Side-chain requirements of an antibody Fv designed against a DUF3343 domain-containing protein

An arginine projecting from a β-strand marked the binding site on the target, a DUF3343 domain-containing protein from an Oscillospiraceae bacterium. The site also took in leucine, methionine and tyrosine side chains on strands, together with part of a helix.

Target sequence: MQRYCFTFRSITSAMQAQTLLKQAGIPAALMRTPSELRTHGCGYCLSVGEKSYFASESILMQGEKRYQKSYQRTEHGSWQEVEA

Starting Fv sequence: VH: QVQLVQSGAEVKKPGSSVKVSCKASGGTFNNVTFGWVRQAPGQGLEWVGSVLPTLGTANYARKFQGRVTITADKSSNIAYMELTSLRFEDTAVYYCARDPFEVDEDDLDDYFMGLFVWGQGTTVTVSS VL: QSALTQPPSASGSPGQSVTISCTGTYNDPGDFDYVSWYQQHAGKVPKLMIFEVSIRLSGVPDRFSGSKSGNTASLTVSGLQAEDEADYYCSSSDKKLKTLVFGGGTKLTVL

Predicted structure:
């Protein structure tokens, strides 16, 4: 399963970002940050599909960066940071 | 925005059954927990049970086990609660509500957060 | 499955602080990490205010705060205002059983 996620420190910022993506026609799942990534103080994430990643990144960086980091799920189920 | 719209008020006789519907719109349905909460007149909130549509399995409060069935129809985005063998004390407003978080199908282990989006409620009156 | 005990009522004058307790009667205190607080004004649908003990939802004033110690969660309302008069319910989720229970509710009166 190829997935990307954008991490957030607050549920409010995650929900605001989800609304922006939805307004652009991009479904994003509001989830708890994967447990292996929670040590960075970001407890919330938006998960998007592979085809939606670059559009989502573009939307969430307009004006100000609305997320902390983004990650890609590997074939082995671990998470790898996407370099800005 | 996510909205939950419930079926209309019901007047039922003791011993009969009621099935309340909850149609979700404006968000995903399959990987989100939907809960049912009731409130009798002048009383507090009481959790009835919940369902995760992608699994189709439900969890019930001990008080209702054996009389309640909670289901979800993924094709229509409708959750249902059916309560059988109705009693006078089942008179209440029945709410459906949605958890804010989707679950990861590969990690179903961890989380019941709370009930963030609420339907308008369905009044069920049990009267002879 | 645990029961949650709340005081049936609480009161304070405008500007004061009021704390509402929510105590579990059994089960592992570690499962008490999933306590939520709901506000319900008369005749209205309940509103989720706080989840995971202390995390406020967007639009909830910061004068509402949550905490826990052992098997007791607390909702503190500081700078009490007239519109805070409502019923307050705690809930606890049991992650193992995938169940939820509400406390009996506390009627908060602003004097």
């Amino acid at each position: 399963m190829q997935r990307y996620c954008f991490t957030f420190r607050s549920i409010t910022s995650a929900m605001q970002a989800q609304t922006l993506l939805k307004q652009a026609g991009i479904p994003a799942a509001l989830m708890r940050t994967p447990s292996e990534l929670r040590t960075h103080g970001c407890g919330y994430c938006l998960s998007v599909g592979e085809k939606s990643y670059f559009a989502s990144e573009s939307i969430l960086m307009q004006g100000e960066k609305r997320y902390q980091k983004s990650y890609q799920r590997t074939e082995h189920g671990s998470w790898q940071e996407v370099e800005a | 925005q996510v909205q939950l719209v419930q079926s209309g008020a019901e007047v039922k006789k003791p011993g009969s059954s009621v099935k309340v519907s909850c149609k979700a719109s404006g968000g995903t349905f399959n990987n989100v927990t939907f809960g049912w909460v009731r409130q009798a007149p002048g009383q507090g909130l009481e959790w009835v049970g919940s369902v995760l549509p992608t699994l189709g399995t439900a969890n019930y409060a001990r008080k209702f086990q054996g009389r309640v069935t909670i289901t979800a129809d993924k094709s229509s985005n409708i959750a249902y609660m059916e309560l059988t063998s109705l009693r006078f004390e089942d008179t209440a407003v029945y709410y459906c509500a949605r958890d804010p978080f989707e679950v990861d199908e590969d990690d179903l282990d961890d989380y019941f957060m709370g009930l963030f989006v609420w339907g308008q409620g369905t009044t069920v009156t049990v009267s002879s | 499955q645990s029961a949650l005990t709340q005081p049936p009522s609480a009161s304070g004058s405008p500007g004061q602080s009021v704390t509402i307790s929510c105590t579990g009667t059994y089960n592992d205190p570690g499962d008490f990490d999933y306590v939520s607080w709901y506000q319900q004004h008369a005749g209205k649908v309940p509103k989720l205010m706080i989840f995971e003990v202390s995390i406020r939802l967007s639009g909830v004033p910061d004068r509402f705060s949550g905490s826990k110690s052992g098997n007791t969660a607390s909702l503190t309302v500081s700078g009490l205002q007239a519109e805070d008069e409502a019923d307050y319910y705690c809930s606890s989720s049991d992650k193992k059983l995938k169940t939820l229970v509400f406390g009996g509710g506390t009627k908060l009166t602003v004097l």

Binder residues carry the prefix H: (heavy chain) or L: (light chain), and target residues carry none. Numbering runs sequentially along each chain and follows no antibody scheme. All structures and effects on binding were computed, and none was measured. Each round mutated the baseline, meaning the best design up to that point.

Round 1. L:p.Glu52His replaced a CDR-L2 glutamate that formed a salt bridge with target Arg32. The mutation appeared to leave predicted affinity far lower, and it was discarded. The variant could not be placed reliably on the target, so its contacts were unknown. A largely neutral histidine was presumably a poor substitute for a negative charge beside the arginine.

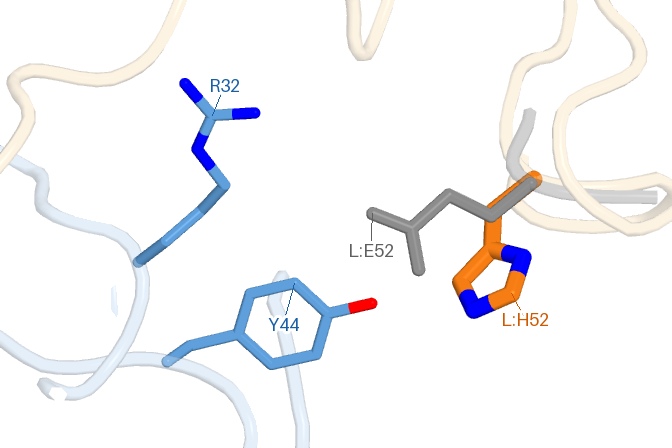
L:p.Glu52His beside target Arg32 and Tyr44, with the old side chain in gray, the new one in orange and target residues in blue. Only one of the repeated predictions is pictured each time, with dashes for its possible hydrogen bonds; the text counts only contacts that most of the models share.

Round 2. Next came H:p.Thr33Val in CDR-H1 and H:p.Thr54Val in CDR-H2, where neither threonine had a persistent target contact. The pair tended to leave modelled binding alone and was not kept. The valines also stayed clear of the target, which probably explained why exchanging hydroxyl for methyl groups mattered little.

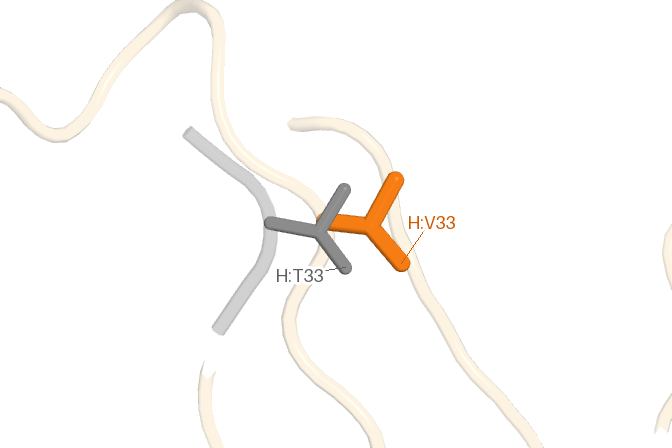
H:p.Thr33Val, with no target residue near enough to be drawn.

Round 3. H:p.Gly26Glu changed a CDR-H1 glycine whose backbone hydrogen-bonded to target Lys22, while H:p.Val103Trp enlarged a CDR-H3 valine that grazed Met31. The variant underperformed the baseline in predicted binding and was dropped. No dependable model of the complex emerged. Lost glycine flexibility or the bulk of tryptophan could have been responsible.

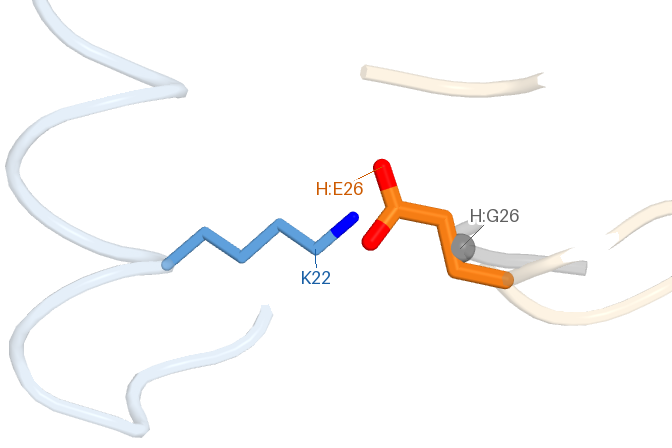
H:p.Gly26Glu near target Lys22, with the variant superimposed on the earlier design's pose.

Round 4. The L:p.Leu57Ile variant altered a CDR-L2 leucine resting against target Ile11. It was predicted to be neither stronger nor weaker, and the baseline stood. Isoleucine only brushed Ile11, suggesting that close packing at this position contributed little.

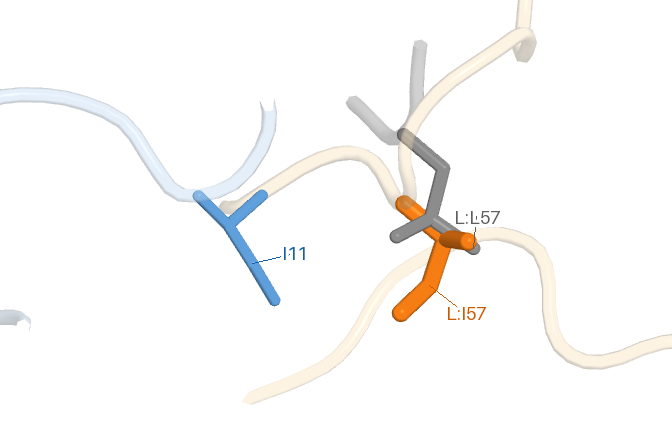
L:p.Leu57Ile beside target Ile11.

Round 5. H:p.Phe116Leu removed a CDR-H3 ring that lay against target Met15, and L:p.Ile55Phe added one in CDR-L2, where isoleucine had skimmed Tyr44. The computed verdict was an equivalent binder, and neither mutation was retained. H:Leu116 scarcely reached Met15, whereas L:Phe55 settled against Tyr44. The loss and gain may have cancelled, or both may have been minor.

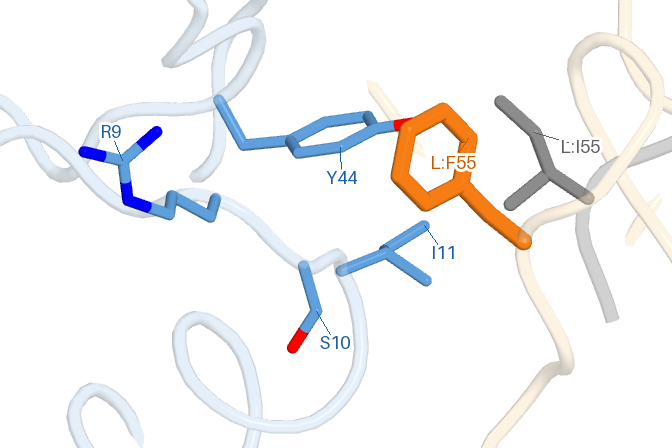
L:p.Ile55Phe with target Arg9, Ser10, Ile11 and Tyr44.

Round 6. In CDR-H3, H:p.Asp106Leu replaced an aspartate salt-bridged to target Arg73, and H:p.Gly114Thr replaced a glycine without lasting contacts. Together they appeared to raise predicted affinity, and both entered the baseline. H:Leu106 lay against Arg73 and Gly77, and H:Thr114 hydrogen-bonded to Arg32, although L:Ser58 lost contact with Thr12. The new packing and hydrogen bond plausibly outweighed the salt bridge, but neither mutation could be credited alone.

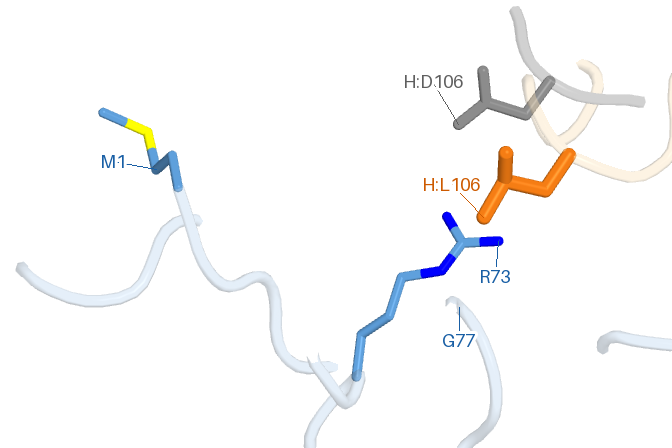
H:p.Asp106Leu with target Met1, Arg73 and Gly77.

Round 7. H:p.Pro100Leu concerned a CDR-H3 proline in marginal contact with target Leu30. It tended to improve modelled binding and was carried forward. The leucine packed against Leu30, and H:Phe112 gained a backbone hydrogen bond to Arg32. The longer nonpolar side chain probably covered this hydrophobic part of the strand better, and removing proline may also have let the loop adjust.

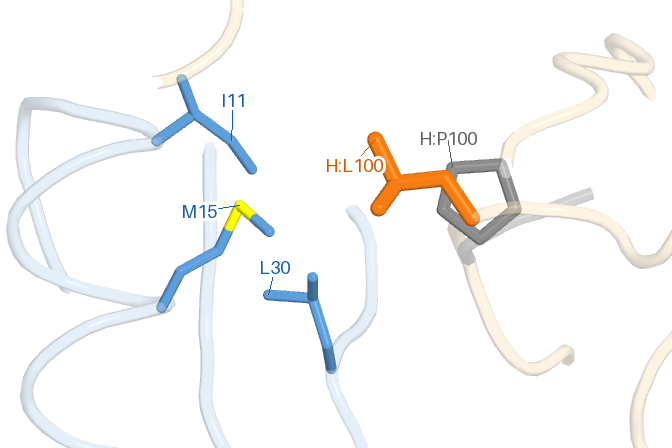
H:p.Pro100Leu with target Ile11, Met15 and Leu30.

Round 8. L:p.Glu52Asp shortened the acidic partner of target Arg32 by one methylene group. The variant outperformed the baseline in predicted binding and replaced it. Aspartate preserved the salt bridge, while the backbone bond from H:Phe112 to Arg32 disappeared. These contacts did not explain the gain, although a shorter side chain might have held the charge in place with less loss of freedom.

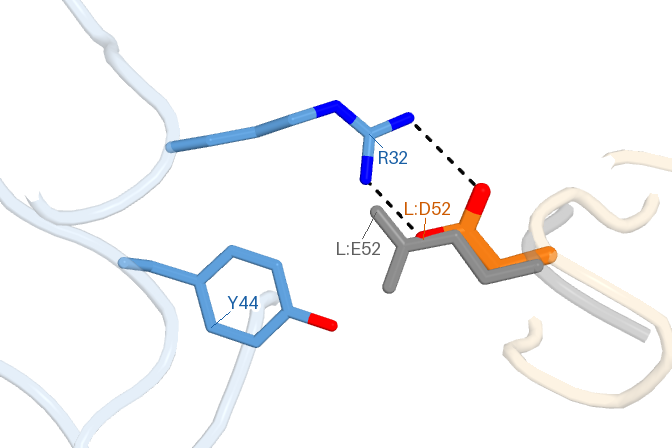
L:p.Glu52Asp beside target Arg32 and Tyr44.

Round 9. A variant was built with H:p.Glu102Ile and H:p.Glu105Leu, both in CDR-H3. H:Glu102 had touched target Ala29 and paired backbone to backbone with Leu30, while H:Glu105 had met Gln2 through packing and a backbone hydrogen bond. The variant was predicted to be much the weaker binder and was rejected. H:Ile102 kept the old contacts and added Met31, but H:Leu105 disengaged and H:Asp104 lost its packing against Met31. Weaker anchoring of the loop, or the loss of two negative charges near an arginine-bearing site, may have been the cause.

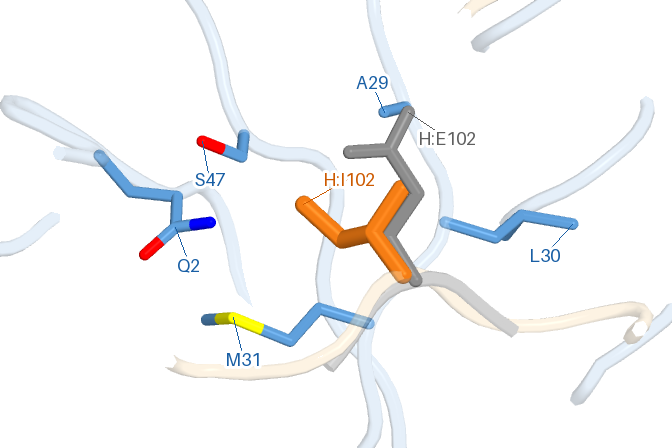
H:p.Glu102Ile with target Gln2, Ala29, Leu30, Met31 and Ser47.

Round 10. H:p.Thr33Val, at a position still without stable contacts, was combined with H:p.Phe112Val, which removed a CDR-H3 ring lying against target Arg32. The computed verdict was an improved binder, and both mutations joined the baseline. H:Val33 made no lasting contact and H:Val112 only grazed Arg32, so the contacts offered no explanation. The neutral result of round 2 hinted at position 112, but neither mutation had been tested alone.

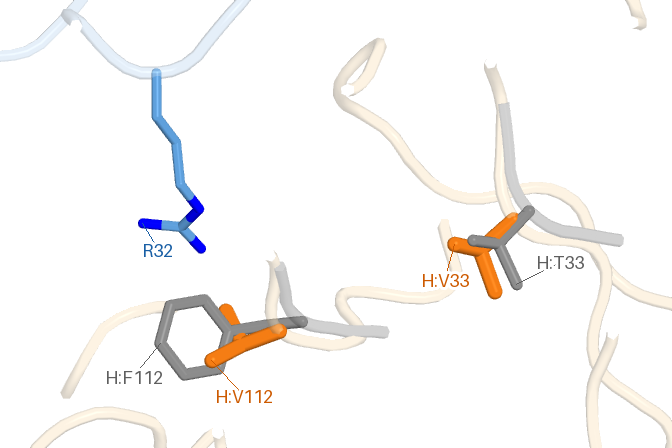
H:p.Phe112Val and H:p.Thr33Val, shown with target Arg32.

Round 11. H:p.Phe101Tyr added a hydroxyl to the CDR-H3 ring nested among target Ile11, Leu30, Met31, Arg32 and Tyr44. It was paired with L:p.Arg56Gln, at a CDR-L2 position lightly touching Ile11. Predicted affinity appeared lower, and the baseline was retained. H:Tyr101 lost Ile11 and H:Thr114 lost its hydrogen bond to Arg32, while L:Gln56 still skimmed Ile11. The hydroxyl may have shifted a closely fitted ring, though an effect of the light-chain mutation could not be excluded.

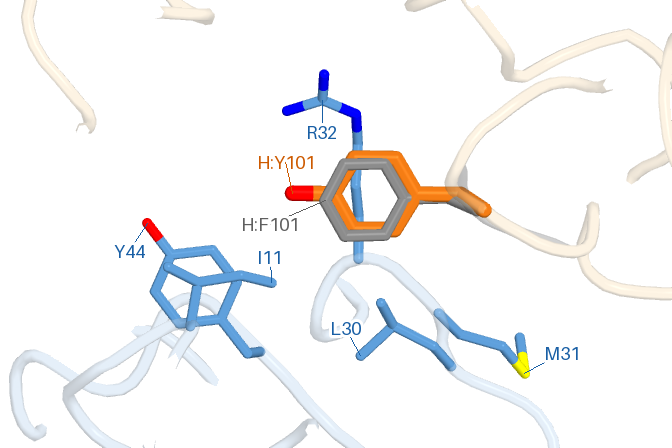
H:p.Phe101Tyr among target Ile11, Leu30, Met31, Arg32 and Tyr44.

Round 12. H:p.Val112Arg and L:p.Asp52Ser changed two neighbours of target Arg32, the valine that grazed it and the aspartate salt-bridged to it. The pair tended to worsen modelled binding greatly and was discarded. H:Arg112 packed against Arg32, L:Ser52 made no stable contact, and H:Val103 and H:Glu105 lost their hold on Gln2. Removal of the acid was a likely cause, consistent with round 1, and the added positive charge may have compounded it.

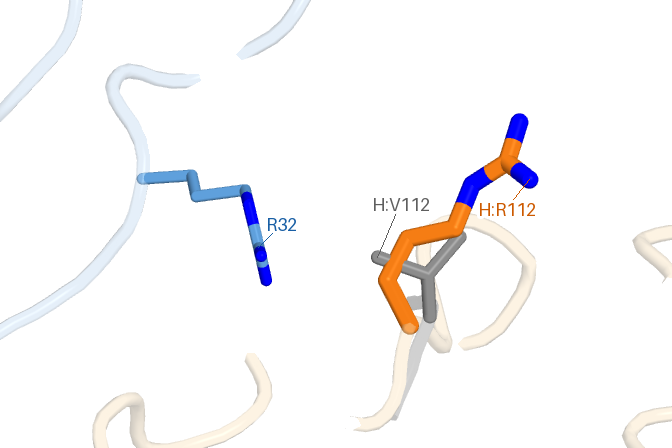
H:p.Val112Arg beside target Arg32.

Round 13. H:p.Gly26Tyr replaced a glycine that by then had no persistent contact, and H:p.Glu102Leu replaced the glutamate lying along target Ala29 and Leu30. Predicted binding fell far short of the baseline, which remained in place. H:Tyr26 did not engage the target. H:Leu102 kept the strand contacts and added Met31, but H:Val103 and H:Glu105 parted from Gln2. As in round 9, a hydrophobic residue here may have unsettled the adjoining loop, although both tests included a second mutation.

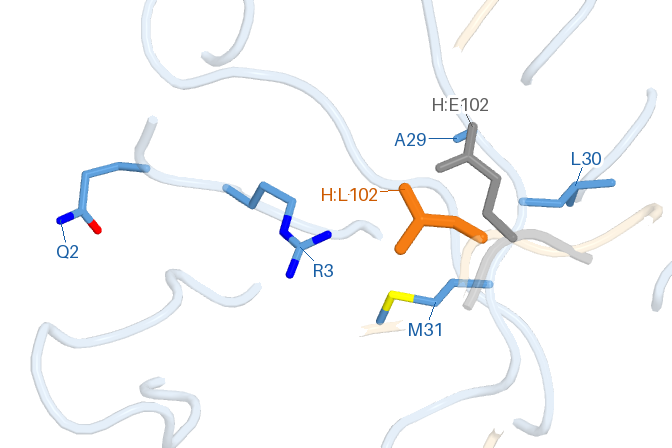
H:p.Glu102Leu with target Gln2, Arg3, Ala29, Leu30 and Met31.

Round 14. The variant carrying H:p.Leu100Ser and H:p.Leu106Val shortened the leucines packed against target Leu30 and Arg73, respectively. It was predicted to be by far the weaker binder and was not kept. Both smaller residues scarcely reached their partners, and the Gln2 contacts of H:Val103 and H:Glu105 were lost. Leucine's nonpolar reach therefore seemed to matter at one or both positions.

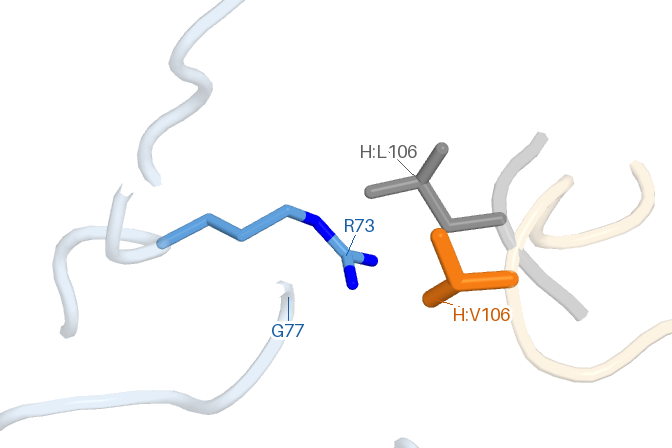
H:p.Leu106Val beside target Arg73 and Gly77.

Round 15. H:p.Glu105Tyr replaced the glutamate that packed against target Gln2 and formed a backbone hydrogen bond with it. The computed verdict was an impaired binder, and the mutation was dropped. Tyrosine lay against Met1 instead, and H:Val103 also lost its backbone bond to Gln2. The bulky ring probably drew the loop away from that anchor.

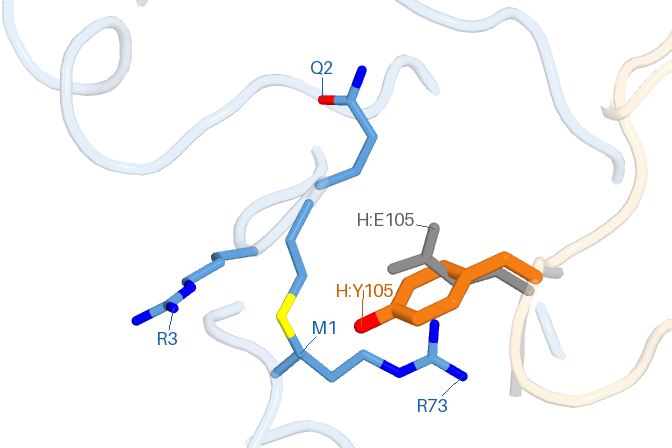
H:p.Glu105Tyr with target Met1, Gln2, Arg3 and Arg73.

The best design overall was the baseline established in round 10, carrying H:p.Thr33Val, H:p.Pro100Leu, H:p.Asp106Leu, H:p.Phe112Val, H:p.Gly114Thr and L:p.Glu52Asp. Its predicted binding was far better than that of the starting Fv, and its interface was modelled with confidence.

Final Fv sequence: VH: QVQLVQSGAEVKKPGSSVKVSCKASGGTFNNVVFGWVRQAPGQGLEWVGSVLPTLGTANYARKFQGRVTITADKSSNIAYMELTSLRFEDTAVYYCARDLFEVDELDLDDYVMTLFVWGQGTTVTVSS VL: QSALTQPPSASGSPGQSVTISCTGTYNDPGDFDYVSWYQQHAGKVPKLMIFDVSIRLSGVPDRFSGSKSGNTASLTVSGLQAEDEADYYCSSSDKKLKTLVFGGGTKLTVL

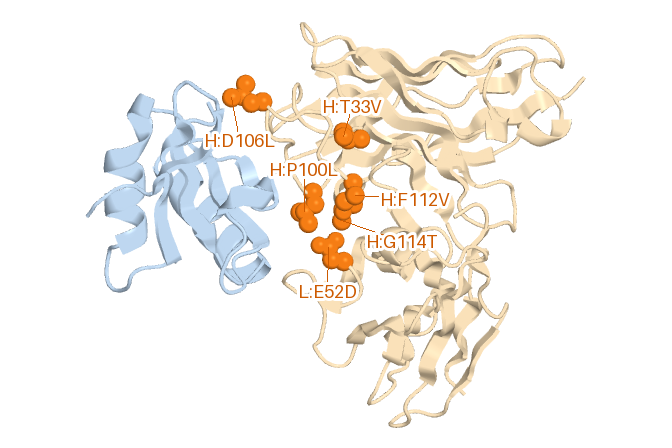
The whole final complex, with the target in pale blue, the binder in pale orange and side chains differing from the start as orange spheres.

The predictions favoured a binder that laid CDR-H3 along the target strand from Ala29 to Arg32, with leucine at H:100 against Leu30 and phenylalanine at H:101 in the centre of the site. Arg32 was best served by an acid at L:52, preferably aspartate, in a design that also had a hydrogen-bonding threonine at H:114 and a small valine at H:112. H:Glu102 paired with the strand backbone, H:Val103 and H:Glu105 held Gln2, and Arg73 received a salt bridge from H:Asp104 and packing from H:Leu106. Nonpolar H:Phe116, L:Phe51 and L:Ile55 covered the helix at Met15 and Ile11, where the hydrophobic exchanges tried were tolerated.

The predictions disfavoured removing the acid at L:52 or placing a large uncharged residue at H:105. On the less certain evidence of paired mutations, they also argued against tyrosine at H:101, hydrophobic residues at H:102, arginine at H:112, replacement of H:Gly26, and shorter side chains at H:100 and H:106.